The target is the ChsH2 C-terminal OB-fold domain-containing protein from Actinomycetota.

Target sequence: MPDPRPQVDTSEGPLVVGVKCRSCRHPMATPRPVCAACGGQVEEAGFGPTGTVYASTVVRIAVGDRTPPYALAYVDLDDGPRILAHVAGAEVSAPAVESRVRLLAPRDGDVVVEVVA

Starting minibinder: GHFINDAEGDGMEFVVEGDDGSTLRLKAKLDPNDPAASLERLKARLANTPYARAFRKAADQLILFFQ

Modelled complex:
Amino acid sequence: MPDPRPQVDTSEGPLVVGVKCRSCRHPMATPRPVCAACGGQVEEAGFGPTGTVYASTVVRIAVGDRTPPYALAYVDLDDGPRILAHVAGAEVSAPAVESRVRLLAPRDGDVVVEVVA
Amino acid sequence: GHFINDAEGDGMEFVVEGDDGSTLRLKAKLDPNDPAASLERLKARLANTPYARAFRKAADQLILFFQ
């Protein structure tokens, strides 16, 4: 069963591996056969490792195998797409909007970031 | 637009910018046994509003995350 989550390649630094449109430059956090915005051709792209918190929250409900509480953030990668990630070290308080973050190795297939100083 | 920190514990608050530039604050109580169904119902509630596109993008990421 294919994993629908963004995949992080750590071999030369943590990058989200997806595609970018050759025509409209739309970034996509997962591989796709055509651009989701315009239908044009896509090319492989790595995104990250840094980005900015667009929004964040603390999840306090137990869903599946994930144990609350944990912080999640929507992160705008600097040259790429918005992704959903755990925020390491912030499980009881979510980082402020506009916080700078960087990708880490994934946690059980989930994207992880940490706040940079 | 922003998602706001959920300080109350059993749900999420969404702040969504509509296609018309306006802002909607929406609190969502998610069923911990099926948060995807809760999010799908909210997508349906917003489907014919200026907020449909923005909410669908955010909700679809959370639906996948919780699966």

All structures and binding effects here are computed rather than measured, so they may be mistaken.

## H2V

The binder's His2, in strand 1, only grazes the target's Tyr54, Ala55 and Val97. Does the H2V variant gain or lose affinity compared with the starting design?

It gains predicted affinity and becomes the incumbent, the best design so far. Val2 makes no lasting target contact, so contacts do not explain the gain. Valine's preference for strands may help.

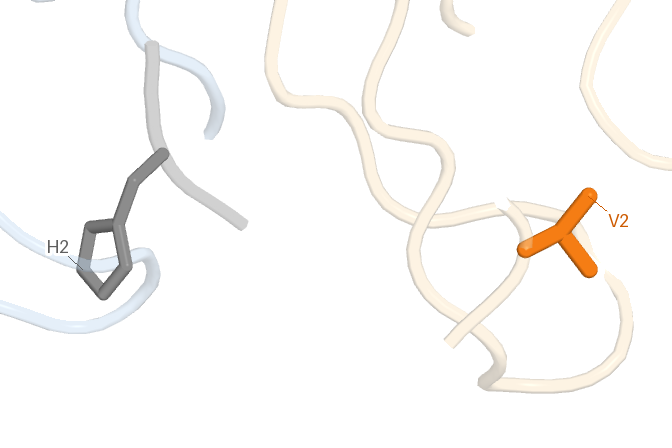
H2V, with the old binder laid onto the new pose, the old side chain gray and the new one orange; target residues, blue elsewhere, are too distant to appear. The close-ups each come from a single predicted structure, whose polar contacts are dashed; the text goes by what most predictions agree on, which may be fewer bonds.

## P32L

Pro32, in a binder loop, brushes the target's Ile61, Ala62 and Val63. Would P32L bind any differently from the incumbent?

Yes, it is predicted to bind more weakly, and Pro32 stays. The variant cannot be placed reliably on the target. Proline's rigid ring may help shape this loop.

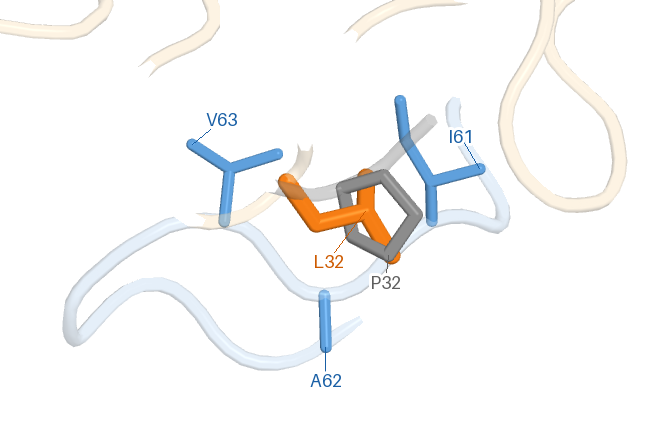
P32L beside the target's Ile61, Ala62 and Val63.

## F65R

Phe65, in the binder's helix 2, nestles among the target's Arg66, Tyr70, Leu72, Leu84 and Asp110, with a backbone hydrogen bond to Arg66. How would binding shift with F65R?

It is expected to weaken greatly, so the mutation is dropped. No dependable bound structure emerges. A charged side chain probably suits this partly hydrophobic pocket poorly, especially beside the target's own arginine.

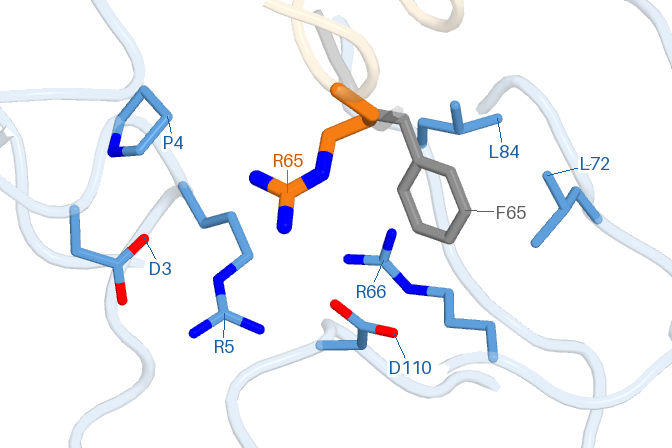
F65R laid onto the earlier design's pose, with target residues including Arg66, Leu72, Leu84 and Asp110.

## Q61R

The binder's Gln61, also in helix 2, hydrogen-bonds to the target's Tyr54 and rests against its Tyr74. Does Q61R raise or lower affinity?

It lowers the computed affinity, and the incumbent stands. The new contacts are uncertain, but a longer, positive side chain may be unwelcome near the target's Arg82.

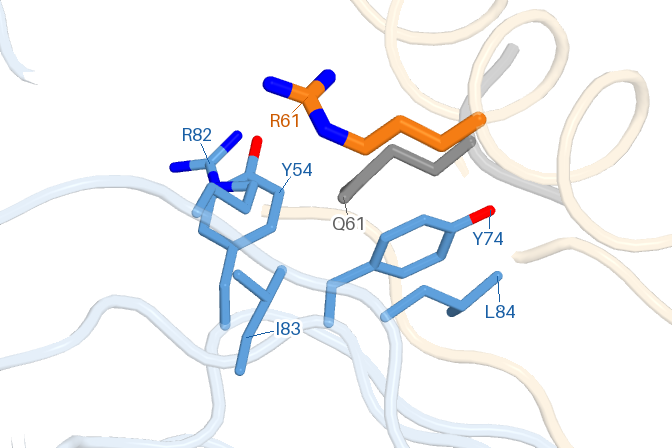
Q61R with the target's Tyr54, Tyr74, Arg82 and Leu84.

## Q61F

Would Q61F, which replaces that same glutamine beside the target's Tyr54 and Tyr74, make any difference to binding?

Yes, modelled binding is weaker, and Gln61 remains. Again there is no trustworthy pose. Phenylalanine's broad, rigid ring may fit less easily than a slender, flexible chain.

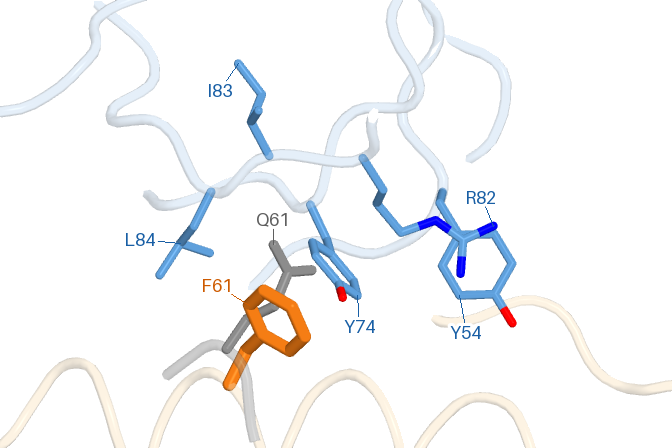
Q61F with the target's Tyr54, Tyr74, Arg82 and Leu84.

## D10N

Asp10, in a binder loop, lightly touches the target's Arg60 and Ile61. What happens to binding with D10N?

It is predicted to weaken, so Asp10 is kept. The variant's placement is unresolved. Asparagine is similar in size but differs in charge and hydrogen bonding, which might alter the loop's preferred shape.

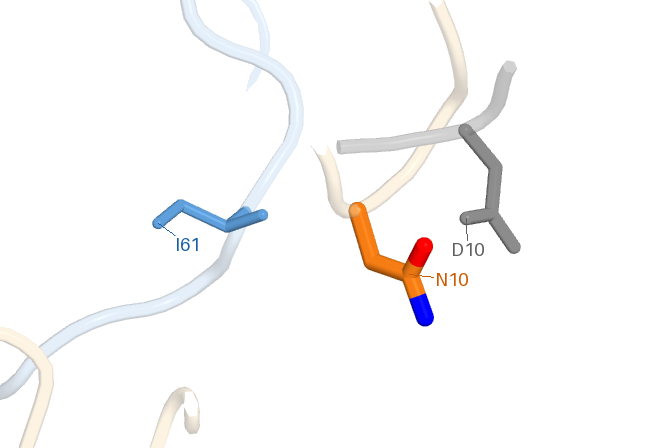
D10N near the target's Ile61.

## L30I

The binder's Leu30 sits in a loop against the target's Ile61. Does L30I gain or lose affinity relative to the incumbent?

It gains a great deal in the prediction, and the mutation is carried forward with H2V. Ile30 still meets Ile61, while the binder's Met12 now reaches that residue too and its Glu17 meets the target's Val97. Moving the side chain's branch closer to the backbone may let strand 2 settle more snugly on the target.

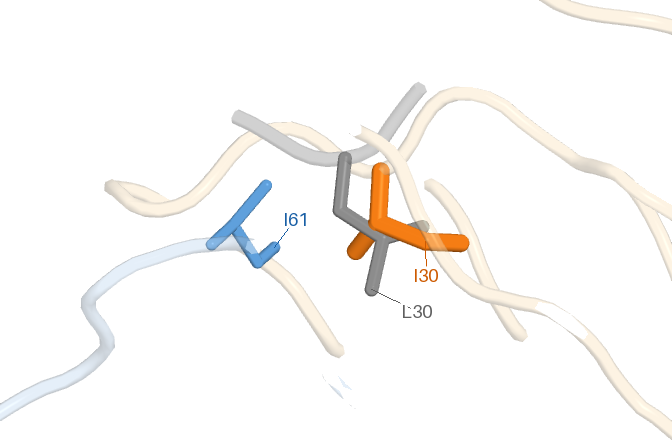
L30I against the target's Ile61.

## D10S

In the new incumbent, the binder's Asp10 still only skims the target's Arg60 and Ile61. Would D10S leave it binding any differently?

Yes, it is expected to bind far more weakly, and the variant is set aside. Ser10 keeps a faint contact with Arg60, and the binder's Ala58 gains a backbone hydrogen bond to the target's Tyr74. These changes do not account for so large a loss; a less well organized loop is one possibility.

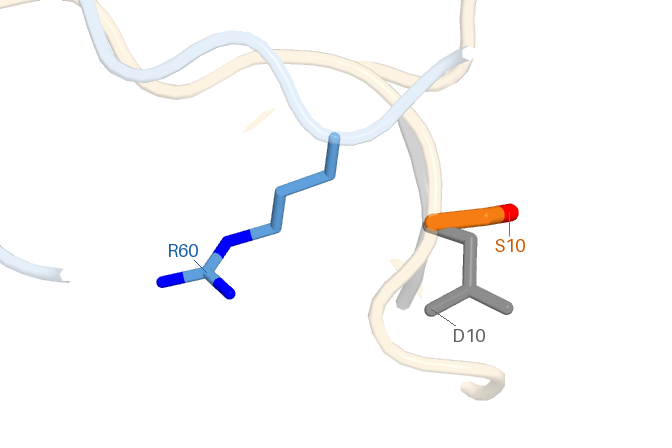
D10S near the target's Arg60.

## M12W

Met12, in the binder's strand 2, lies across the target's Thr57, Val59 and Ile61. How would binding respond to M12W?

Predicted binding falls sharply, so Met12 stays. The binder shifts, and Trp12 retains only Ile61. Backbone hydrogen bonds from the binder's Gly11 and Glu13 to the target's Arg60 and Val58 disappear, as does the contact of binder Phe14 with target Thr57. The bulky indole probably pries the paired strands apart, and new contacts from the binder's Phe3, Ile4 and Ala58 do not compensate.

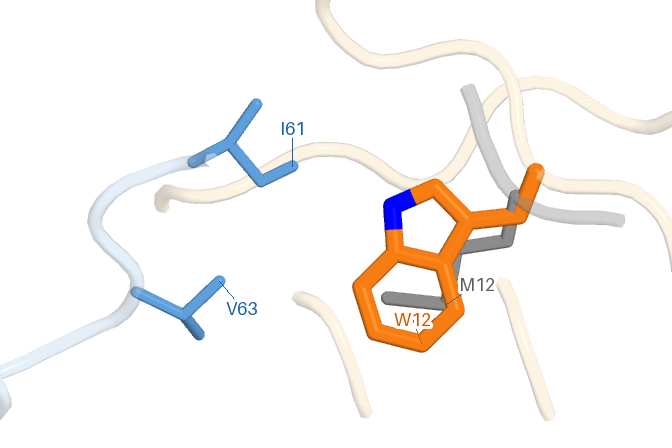
M12W with the target's Ile61 and Val63, the old binder laid onto the new pose.

## G11I

The binder's Gly11, in the loop before strand 2, hydrogen-bonds backbone to backbone with the target's Arg60. Is affinity gained or lost with G11I?

Modelled affinity drops, and the incumbent holds. Ile11 has no stable target contact, and the binder moves. Its Met12 leaves the target's Thr57 and Val59, and its Glu13 loses the backbone bond to Val58, although helix 2 picks up contacts. Glycine likely permits a backbone shape that branched isoleucine resists.

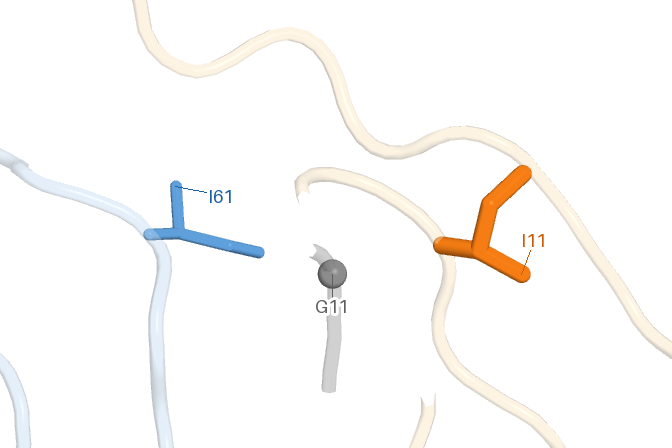
G11I near the target's Ile61.

## K57F

Lys57, in the binder's helix 2, touches the target's Tyr54 and Arg82, bringing two positive charges close. Would K57F change how tightly the binder holds?

Yes, the computed hold is weaker, and Lys57 is retained. Phe57 touches the same residues without the charge repulsion, so the contacts leave the loss unexplained.

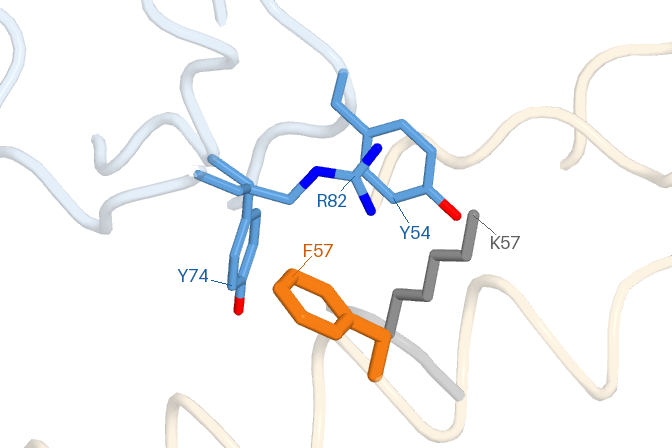
K57F with the target's Tyr54, Tyr74 and Arg82.

## A58F

Next along helix 2, the binder's Ala58 rests on the target's Tyr74. Which way would A58F move binding?

It is predicted to strengthen greatly, and this variant becomes the incumbent. Phe58 spans the target's Ala55, Ser56, Thr57, Tyr74 and Leu84. The binder's Leu62 also gains contact with Thr57 and Leu84, and its Glu13 with the target's Arg60, while its Met12 and Phe65 let go of the target's Ile61 and Asp110, respectively. The ring probably fills a hollow on the target's sheet that alanine leaves empty.

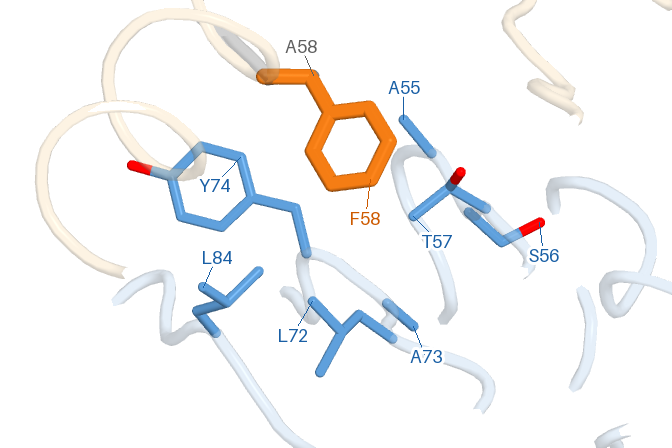
A58F among target residues including Ala55, Ser56, Thr57, Tyr74 and Leu84.

## Q61W

With Phe58 in place, the binder's Gln61 leans on the target's Tyr74. Does the Q61W variant gain or lose affinity?

It suffers a large predicted loss and is not kept. Trp61 leaves Tyr74 for the target's Pro4, Arg5, Pro6 and Leu84. The binder's Glu13 loses its salt bridge to the target's Arg60, and its Lys57 parts from the target's Tyr54. Making room for such a large ring seems to disturb even distant contacts.

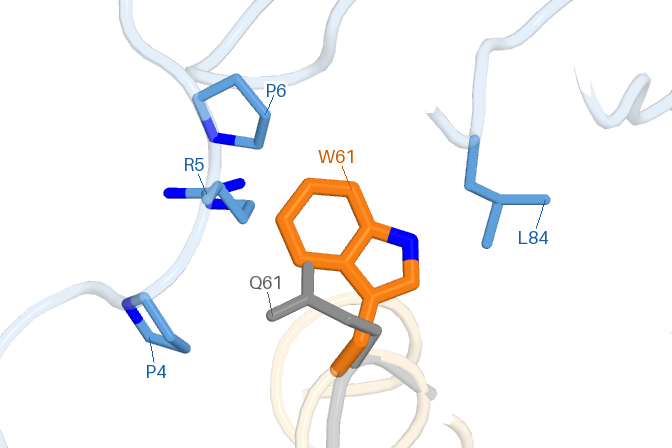
Q61W with the target's Pro4, Arg5, Pro6 and Leu84, the old binder laid onto the new pose.

## Q61M

Would Q61M, at the same position against the target's Tyr74, bind any differently from the incumbent?

No, predicted binding is essentially the same, and Gln61 stays. Met61 keeps Tyr74 and adds the target's Leu84, which the binder's Phe58 gives up. Taken with arginine, phenylalanine and tryptophan, this suggests that the position suits a neutral, flexible chain of about glutamine's size.

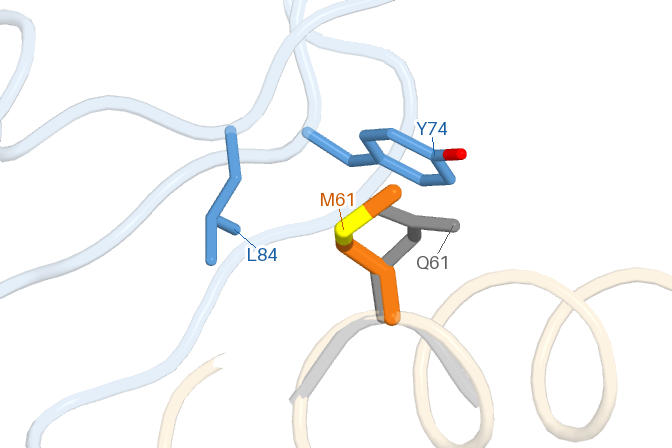
Q61M beside the target's Tyr74 and Leu84.

## K57S

The binder's Lys57 now lies against the target's Tyr54, still near its positive Arg82. How would binding shift with K57S?

It is not expected to shift, and the incumbent is unchanged. Ser57 makes only glancing contact with the target's Tyr54, Tyr74 and Arg82. Lost packing may offset relieved repulsion, or lysine may contribute little at a site that accepts a small polar group more readily than a ring.

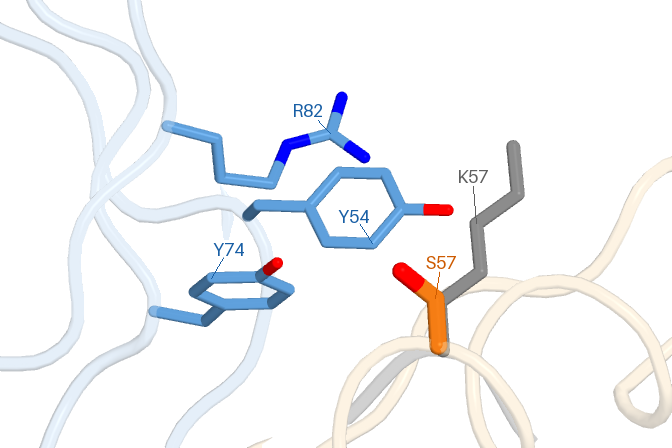
K57S with the target's Tyr54, Tyr74 and Arg82.

## D10P

The binder's Asp10 now sits against the target's Arg60. Does D10P gain or lose affinity?

Neither; computed affinity is conserved, and Asp10 remains. Pro10 just grazes the target's Arg60 and Ile61, so a negative charge appears dispensable. Aspartate and proline may both support a loop shape that asparagine and serine favor less, though each mutation is made on a different incumbent.

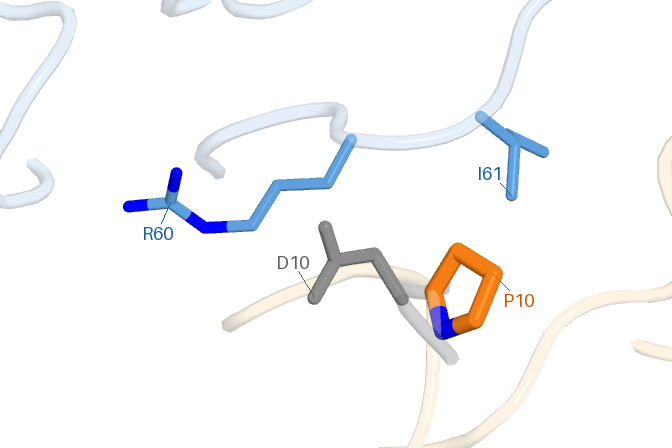
D10P near the target's Arg60 and Ile61.

## What does this target want from a binder?

The best design overall carries H2V, L30I and A58F. It is predicted to bind far better than the start, with a confidently modelled interface.

Final sequence: GVFINDAEGDGMEFVVEGDDGSTLRLKAKIDPNDPAASLERLKARLANTPYARAFRKFADQLILFFQ

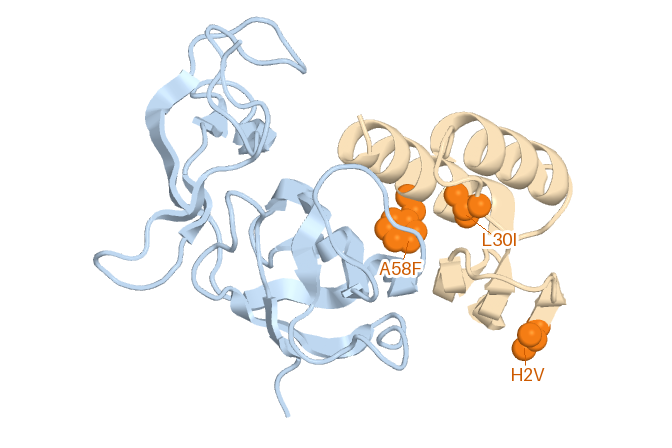
The final complex, with the target pale blue, the binder pale orange and the side chains that differ from the start as orange spheres.

The predictions favor a hydrophobic face on the binder's helix 2. Aromatic Phe58 and Phe65, with aliphatic Leu62 between them, cover the target's sheet around Thr57, Leu72, Tyr74 and Leu84, while the binder's Phe66 meets the target's Val59 and Val63.

They also favor backbone pairing of the binder's Gly11, Glu13 and Val15 with the target's Arg60, Val58 and Ser56, alongside a salt bridge from Glu13 to Arg60. In the binder, glycine is preferred at 11, flexible methionine at 12, isoleucine at 30 and, away from the interface, valine at 2. Position 10 accepts aspartate or proline, 57 lysine or serine, and 61 glutamine or methionine.

The predictions argue against arginine at binder positions 61 and 65, aromatic rings at 12, 57 and 61, asparagine or serine at 10, and bulky aliphatic replacements for Gly11 or Pro32. Of the places where a ring is added, only position 58 is predicted to benefit, apparently because the target has room for it there.